Mutating a minibinder against an MPN domain-containing protein

Target, an MPN domain-containing protein from Bacteroidota: MKRKRVNNLLKSENLSEVELSYKYKAKPSSLPQITCSGDAYNLLLSIWQMDKIEYIEEFIVLLLNRSNRVLGWTKVSSGGVSGTVADPRIIFQTALLSNASGIILAHNHPSGNIYPSEPDIQLTKKMKEAGKVLEIPVLDHIIITSENYYSFADEGKL

Starting minibinder: MSASLPRLTPEQLEAKIEALARELRVKIITPLRDLTRFELQLALIELVGVRVAGGSEPDQDVTIDVEDGYLYLTIGDEVYVTPAEERRR

Structure prediction before any mutation:
Amino acid sequence: MKRKRVNNLLKSENLSEVELSYKYKAKPSSLPQITCSGDAYNLLLSIWQMDKIEYIEEFIVLLLNRSNRVLGWTKVSSGGVSGTVADPRIIFQTALLSNASGIILAHNHPSGNIYPSEPDIQLTKKMKEAGKVLEIPVLDHIIITSENYYSFADEGKL
Amino acid sequence: MSASLPRLTPEQLEAKIEALARELRVKIITPLRDLTRFELQLALIELVGVRVAGGSEPDQDVTIDVEDGYLYLTIGDEVYVTPAEERRR
Repeated sequence: MKRKRVNNLLKSENLSEVELSYKYKAKPSSLPQITCSGDAYNLLLSIWQMDKIEYIEEFIVLLLNRSNRVLGWTKVSSGGVSGTVADPRIIFQTALLSNASGIILAHNHPSGNIYPSEPDIQLTKKMKEAGKVLEIPVLDHIIITSENYYSFADEGKL
Repeated sequence: MSASLPRLTPEQLEAKIEALARELRVKIITPLRDLTRFELQLALIELVGVRVAGGSEPDQDVTIDVEDGYLYLTIGDEVYVTPAEERRR
């Protein structure tokens, strides 16, 4: 979806209002480190609103430094309101402002089905291509449920 | 996981912006050398967003203006606005 006129955009859609949902305040060596998809899944479970994971689809982006430690995370969307929930401009602007060197995409399937839909696959391709141009790679896309997960990287689909 | 690449230089950012503009069949008429490295990164992100959205009408000019802490990227009659001040940690 294209941006609205400047006046409307400056009021409610100003990107200065798109900040990290959480920033870890630990020393760099104490930041959560992601070495495998399981590490990412465990961190995401600790972040996710578990009472809503079976009811509401949410999209979270983990922001990583060059040592694959998590600087913070941001919730990009909540629920199925419009068709344009993951705007690459917002995601990569957030990564830029956070000095992230890479990102991990994550969302839940309330149904419990861990396998990616065709829209999930297309989103992953779009974000991977954007990250390649910007040299802020998408390191994985993790689909979670309360009991399991799917990793695009592990399955060779990234 | 693969290691991160070194941060892009202004020259590398300008080259990526020009390459993406050629792909989108638009022309950057603003002198890119007048933009800071941070402003070039923001402009590149906006153009990536245009590509992801399916591109723009061909043969349109792109201008990039920075005013009052915002970057304005204009393609034809569309304006994309983003904050252009680095936030302190």

All structures and outcomes here are computed predictions, not laboratory measurements.

1. The binder's loop residue Ser2 has no steady target contact, and its Gly49, in helix 2, just grazes target Arg89. What happens to binding if we go with S2D+G49E? Result: Predicted binding gets much weaker. No reliable bound arrangement emerges, so contacts cannot show which mutation is responsible. The starting design remains the parent sequence, which changes only when a round improves on it.

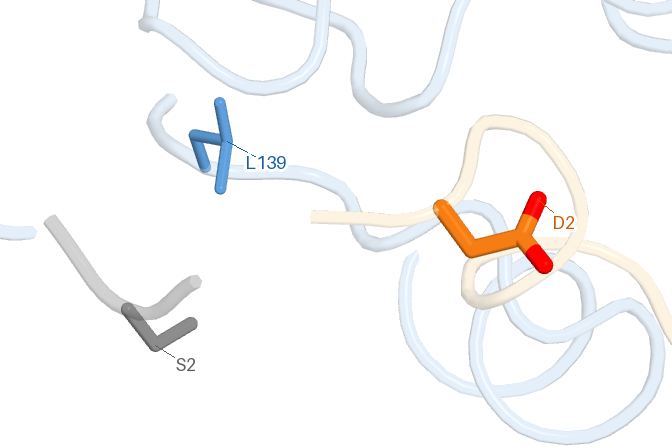
S2D near target Leu139, with the old side chain gray, the new one orange and the target blue. Only one of the repeated predictions is pictured each time, with dashes for its possible hydrogen bonds; the discussion ignores those that don't recur across predictions.

2. Is G49A alone, which adds a methyl group beside target Arg89, likely to hurt the interaction? Result: No, it is predicted to help. Binder Ala49 now rests against Arg89, while the pose shifts and binder Leu42 leaves target Leu96. The methyl probably fills a small gap and may also steady the helix. G49A joins the parent sequence.

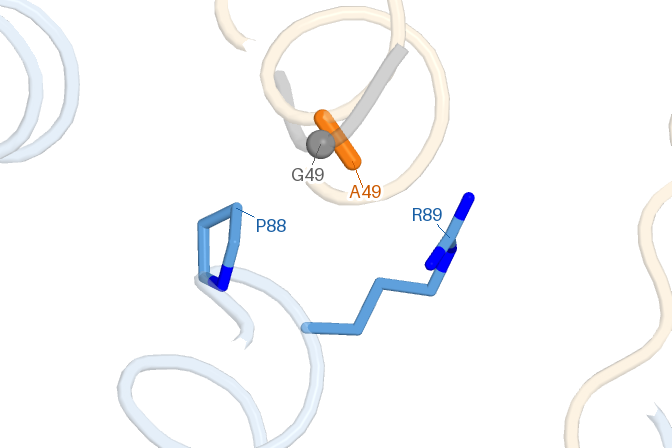
G49A with target Pro88 and Arg89.

3. Binder Ile45, in helix 2, nestles against target Phe92, Gln93 and Leu134. What verdict describes the binding consequence of I45M? Result: Decline, predicted to be large. The binder can no longer be placed with confidence. This mostly hydrophobic patch may need isoleucine's compact, branched shape, which the longer, more flexible methionine lacks.

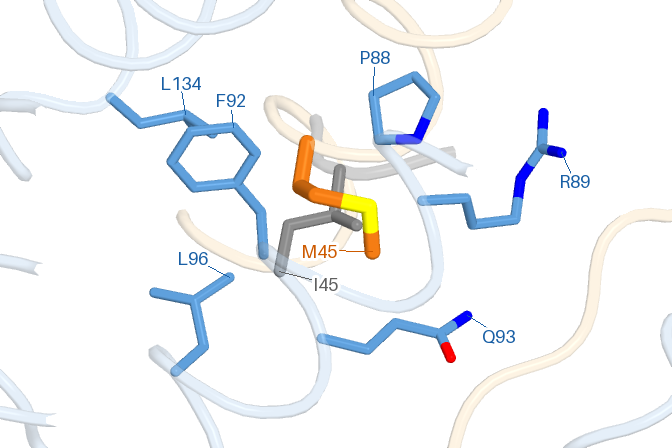
I45M with target Phe92, Gln93, Leu96 and Leu134.

4. In the binder's loops, Leu8 lies against target Glu135, while Asp77 makes no lasting contact. What happens with L8R+D77R? Result: Modelled binding weakens sharply. Arginine beside a glutamate might seem attractive, but there is no trustworthy pose to show a pairing or explain the loss.

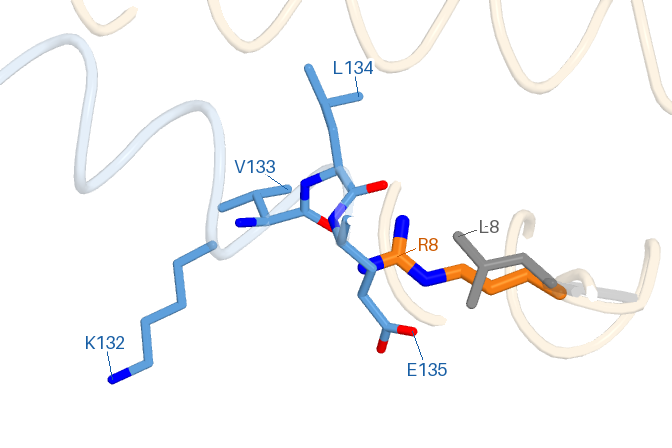
L8R with target Lys132, Val133, Leu134 and Glu135.

5. Binder Glu46, in helix 2, leans on target Arg89 and forms a salt bridge with it, while Arg88 in the binder's tail has no steady partner. Is E46W+R88H likely to hurt? Result: Yes, it is predicted to hurt badly. In a shifted pose, binder Trp46 still touches Arg89 and hydrogen-bonds to target Gln93, and binder His88 stays unengaged. Losing the salt bridge is a plausible cause, though neither mutation is tested alone.

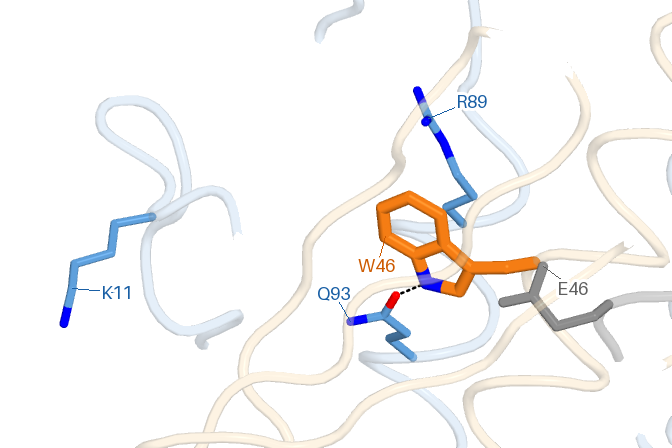
E46W with target Lys11, Arg89 and Gln93.

6. On binder helix 2, Leu44 covers target Val133 and Leu134, and Glu46 pairs with target Arg89. Which word sums up L44Q+E46K? Result: Decline, and a steep one in the prediction. No dependable pose remains. Glutamine brings polarity to a hydrophobic contact and lysine sets a positive charge against arginine, so either could contribute.

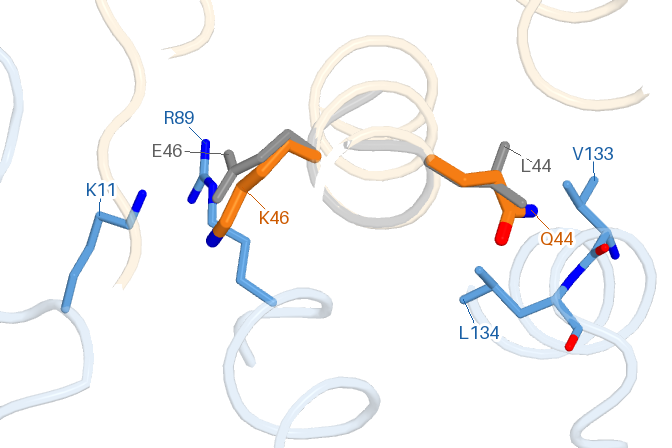
L44Q+E46K with target Lys11, Arg89, Val133 and Leu134.

7. Binder Thr82, in strand 3, hydrogen-bonds to target Gln93. What happens to binding if we choose T82I? Result: It is predicted to get weaker. The binder shifts, and its Ile82 only brushes Gln93. Isoleucine has no hydroxyl group, so the missing hydrogen bond probably accounts for the loss.

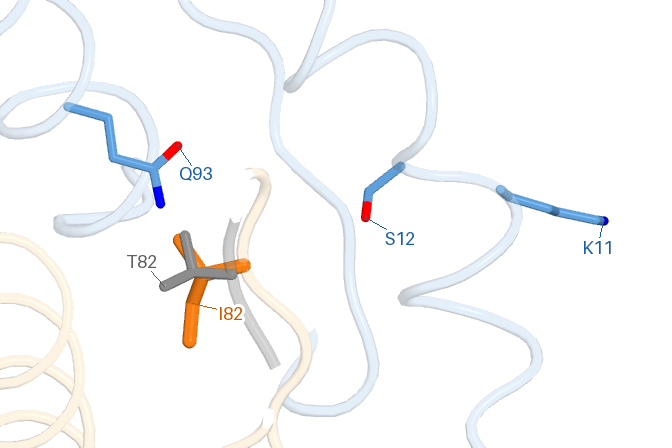
T82I with target Lys11, Ser12 and Gln93.

8. Binder Ala49 rests on target Arg89, while binder Glu78, in strand 3, has no stable contact. Would A49G+E78R harm the interaction? Result: Yes, weaker binding is expected. Binder Gly49 merely skims target Pro88 and Arg89, binder Arg78 finds no partner, and a shift returns binder Leu42 to target Leu96. This mirrors round 2 and suggests the methyl matters, although E78R may contribute.

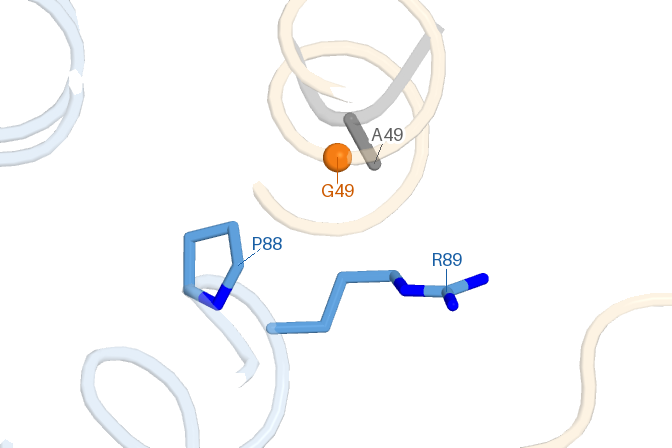
A49G with target Pro88 and Arg89.

9. Binder Val52, in helix 2, touches target Pro88 and Lys126, and its backbone hydrogen-bonds to that lysine. What is the effect of V52A? Result: None, as predicted binding stays about level. The pose moves and binder Ala52 loses the side-chain packing but keeps the backbone bond, suggesting that the extra bulk adds little. The parent sequence keeps valine.

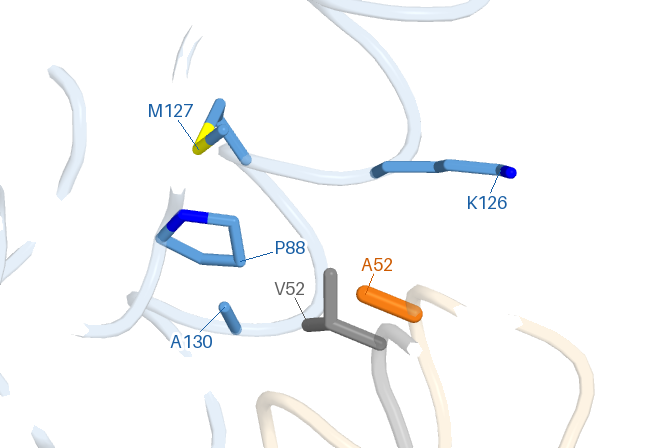
V52A with target Pro88, Lys126, Met127 and Ala130.

10. Binder Lys16, in helix 1, hydrogen-bonds to the backbone of target Val133 and lies against target Glu135 in a salt bridge. Binder Asp77 has no regular partner. What happens with K16Y+D77Y? Result: Computed binding gets far weaker. The complex has no convincing arrangement. Tyrosine cannot replace lysine's positive charge, a possible cause, but the change at position 77 could matter here, as in round 4.

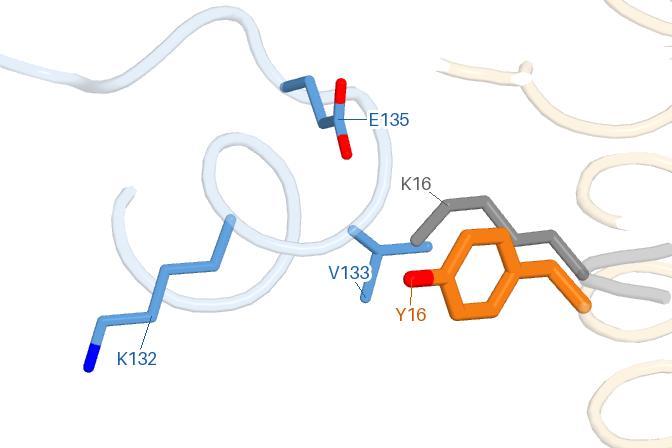
K16Y with target Lys132, Val133 and Glu135.

11. Binder Leu44 and Ile45 together cover target Phe92, Gln93, Val133 and Leu134. Is L44P+I45P likely to hurt the interaction? Result: Yes, severely, according to the prediction. The binder's placement becomes uncertain. Proline cannot donate a backbone hydrogen bond, so two in a row probably disrupt helix 2 along with its hydrophobic contacts.

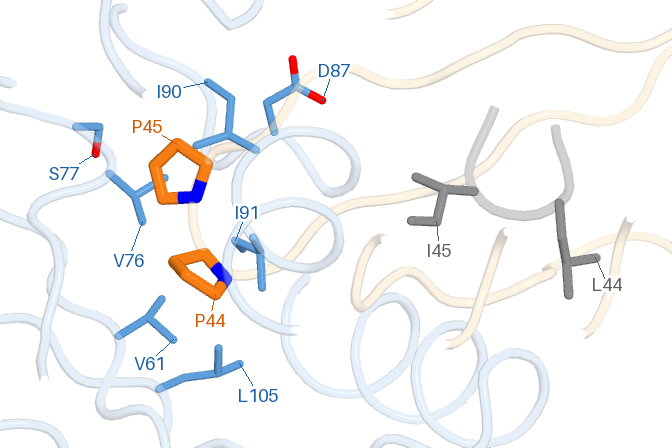
L44P+I45P laid onto the earlier pose, with target residues including Asp87, Ile90 and Ile91.

12. Binder Pro6, in the N-terminal loop, has no steady contact, and binder Tyr80, in strand 3, grazes target Arg89. What verdict fits P6S+Y80H? Result: Improvement, in modelled binding. In the shifted pose, binder Ser6 lightly touches target Leu96 and Asn99, and binder His80 hydrogen-bonds to Arg89. The new bond, a more flexible loop or both may be responsible. Both mutations enter the parent sequence.

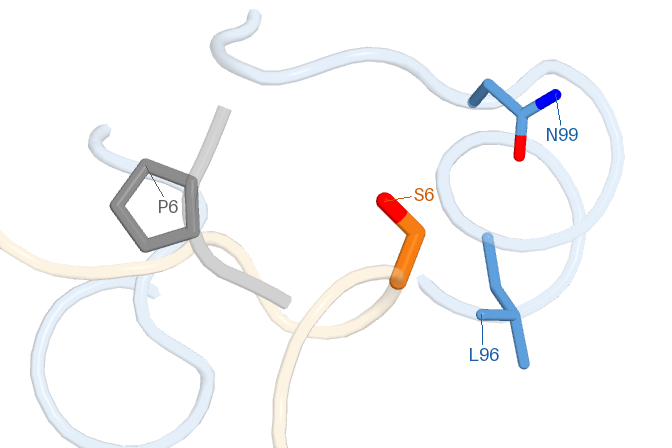
P6S with target Leu96 and Asn99.

13. The binder's loop residue Leu5 now sits among target Leu96, Leu134 and Ile136, sharing a backbone-to-backbone hydrogen bond with Leu134. What happens if we go with L5I? Result: Predicted binding gets weaker. The pose shifts, and binder Ile5 keeps the backbone bond and its other neighbours but stops packing against Leu134. Branching closer to the backbone probably fits this patch less well.

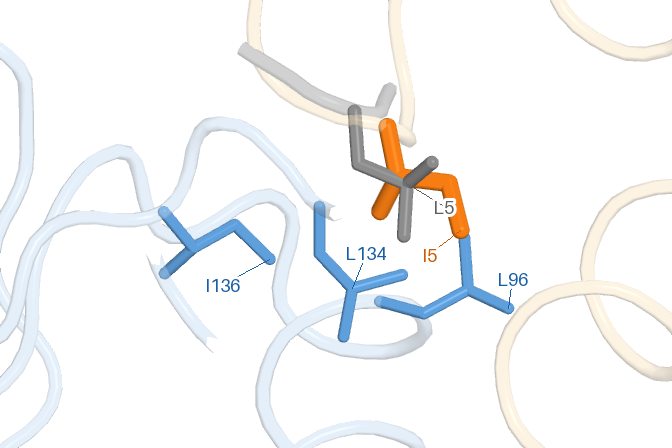
L5I with target Leu96, Leu134 and Ile136.

14. In the same loop, binder Ser4 brushes target Arg66, Ala100, Ser101, Leu134 and Glu135. Is S4D likely to hurt? Result: Yes, it is expected to weaken binding. As the binder shifts, its Asp4 loses touch with Leu134 and its Ile45 gains contact with target Arg89. Repulsion from Glu135 may outweigh attraction to Arg66, though such light contacts leave the cause uncertain.

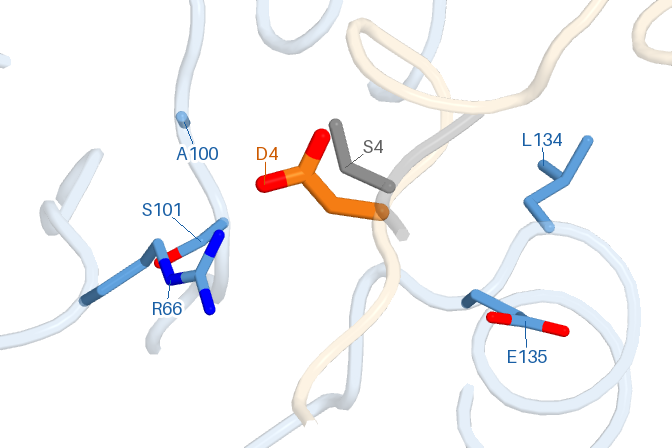
S4D with target Arg66, Ala100, Ser101, Leu134 and Glu135.

15. Binder Lys16 bonds to target Val133 and Glu135, while binder Phe38, in helix 2, lies on target Leu96 and Leu97. Which word describes K16R+F38A? Result: Decline, computed to be large. No credible pose is found. Alanine removes a ring from a hydrophobic surface, and arginine keeps the charge but alters the bonding geometry, so either may be costly.

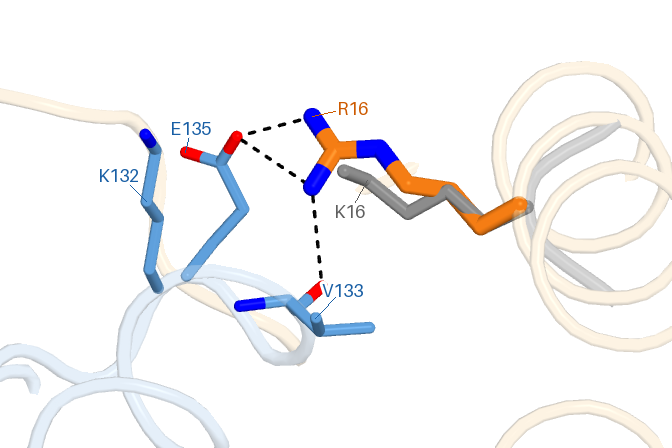
K16R with target Lys132, Val133 and Glu135.

16. Binder Ser4 makes the light contacts described in round 14, and binder Leu8 now only grazes target Glu135. What happens to binding with S4P+L8M? Result: It is predicted to improve. Binder Pro4 skims target Arg66, Leu134 and Glu135, and binder Met8 settles against the latter two. With the shift, binder Val52 trades target Pro88 for Ala130, and binder Lys16 loses its packing against Glu135 but keeps the salt bridge. Proline may stiffen the loop and methionine may reach farther, but their effects cannot be separated. Both join the parent sequence.

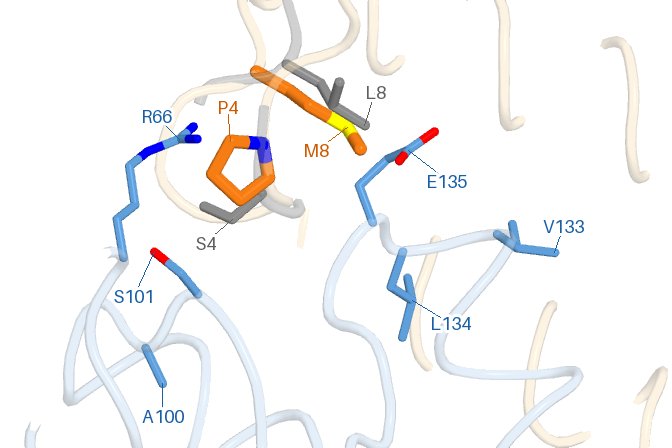
S4P+L8M with target Arg66, Val133, Leu134 and Glu135.

17. Binder His80 hydrogen-bonds to target Arg89. Would H80Q hurt the interaction? Result: No, predicted binding stays about the same. Binder Gln80 keeps the bond despite a shift in pose, suggesting that either hydrogen-bond acceptor serves. The parent sequence retains histidine.

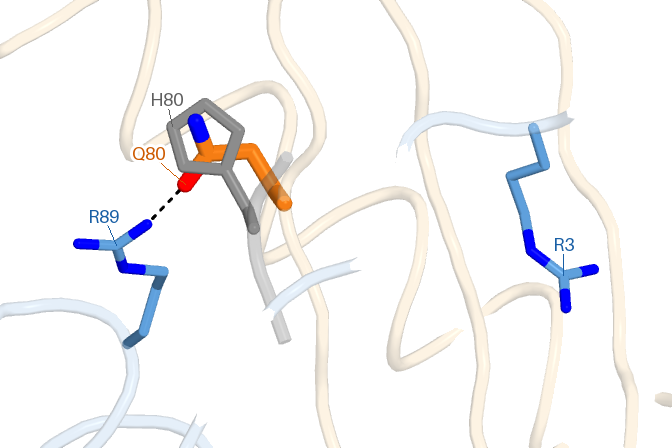
H80Q with target Arg3 and Arg89.

The best design comes from round 16, carries S4P+P6S+L8M+G49A+Y80H, and is predicted to bind far better than the start, with a confidently modelled interface: MSAPLSRMTPEQLEAKIEALARELRVKIITPLRDLTRFELQLALIELVAVRVAGGSEPDQDVTIDVEDGYLYLTIGDEVHVTPAEERRR

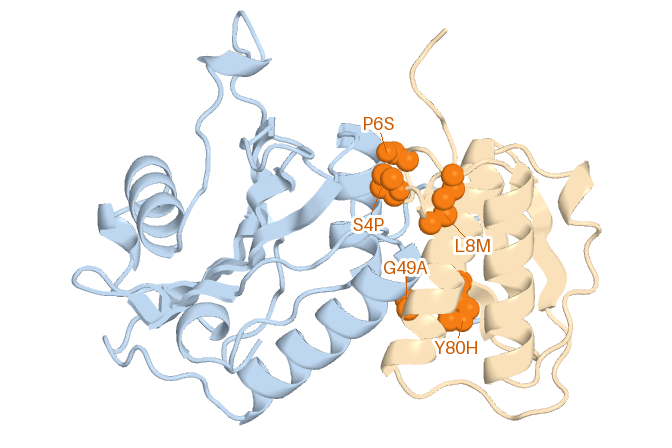
The final complex, with the target pale blue, the binder pale orange and the side chains that differ from the start as orange spheres.

The predictions favor a binder whose helix 2 lays Phe38, Leu44, Ile45 and Val48 across the target's hydrophobic Phe92, Leu96, Leu97, Ala130, Val133 and Leu134. Shape matters: the binder does better with isoleucine than methionine at 45, alanine than glycine at 49, and leucine than isoleucine at 5, while position 52 accepts valine or alanine. Its Pro4, Ser6 and Met8 are favored too, though only tested in paired mutations.

Around that core, the predictions favor matched polar partners: an acid at binder 46 and a hydrogen-bond acceptor at 80 for target Arg89, a hydroxyl at 82 for target Gln93, and lysine at 16 for target Glu135. They argue against aspartate at binder 4 and isoleucine at 82. With less certainty, since these changes come in pairs, they also discourage prolines within helix 2, stripping its hydrophobic side chains, and giving up either salt bridge.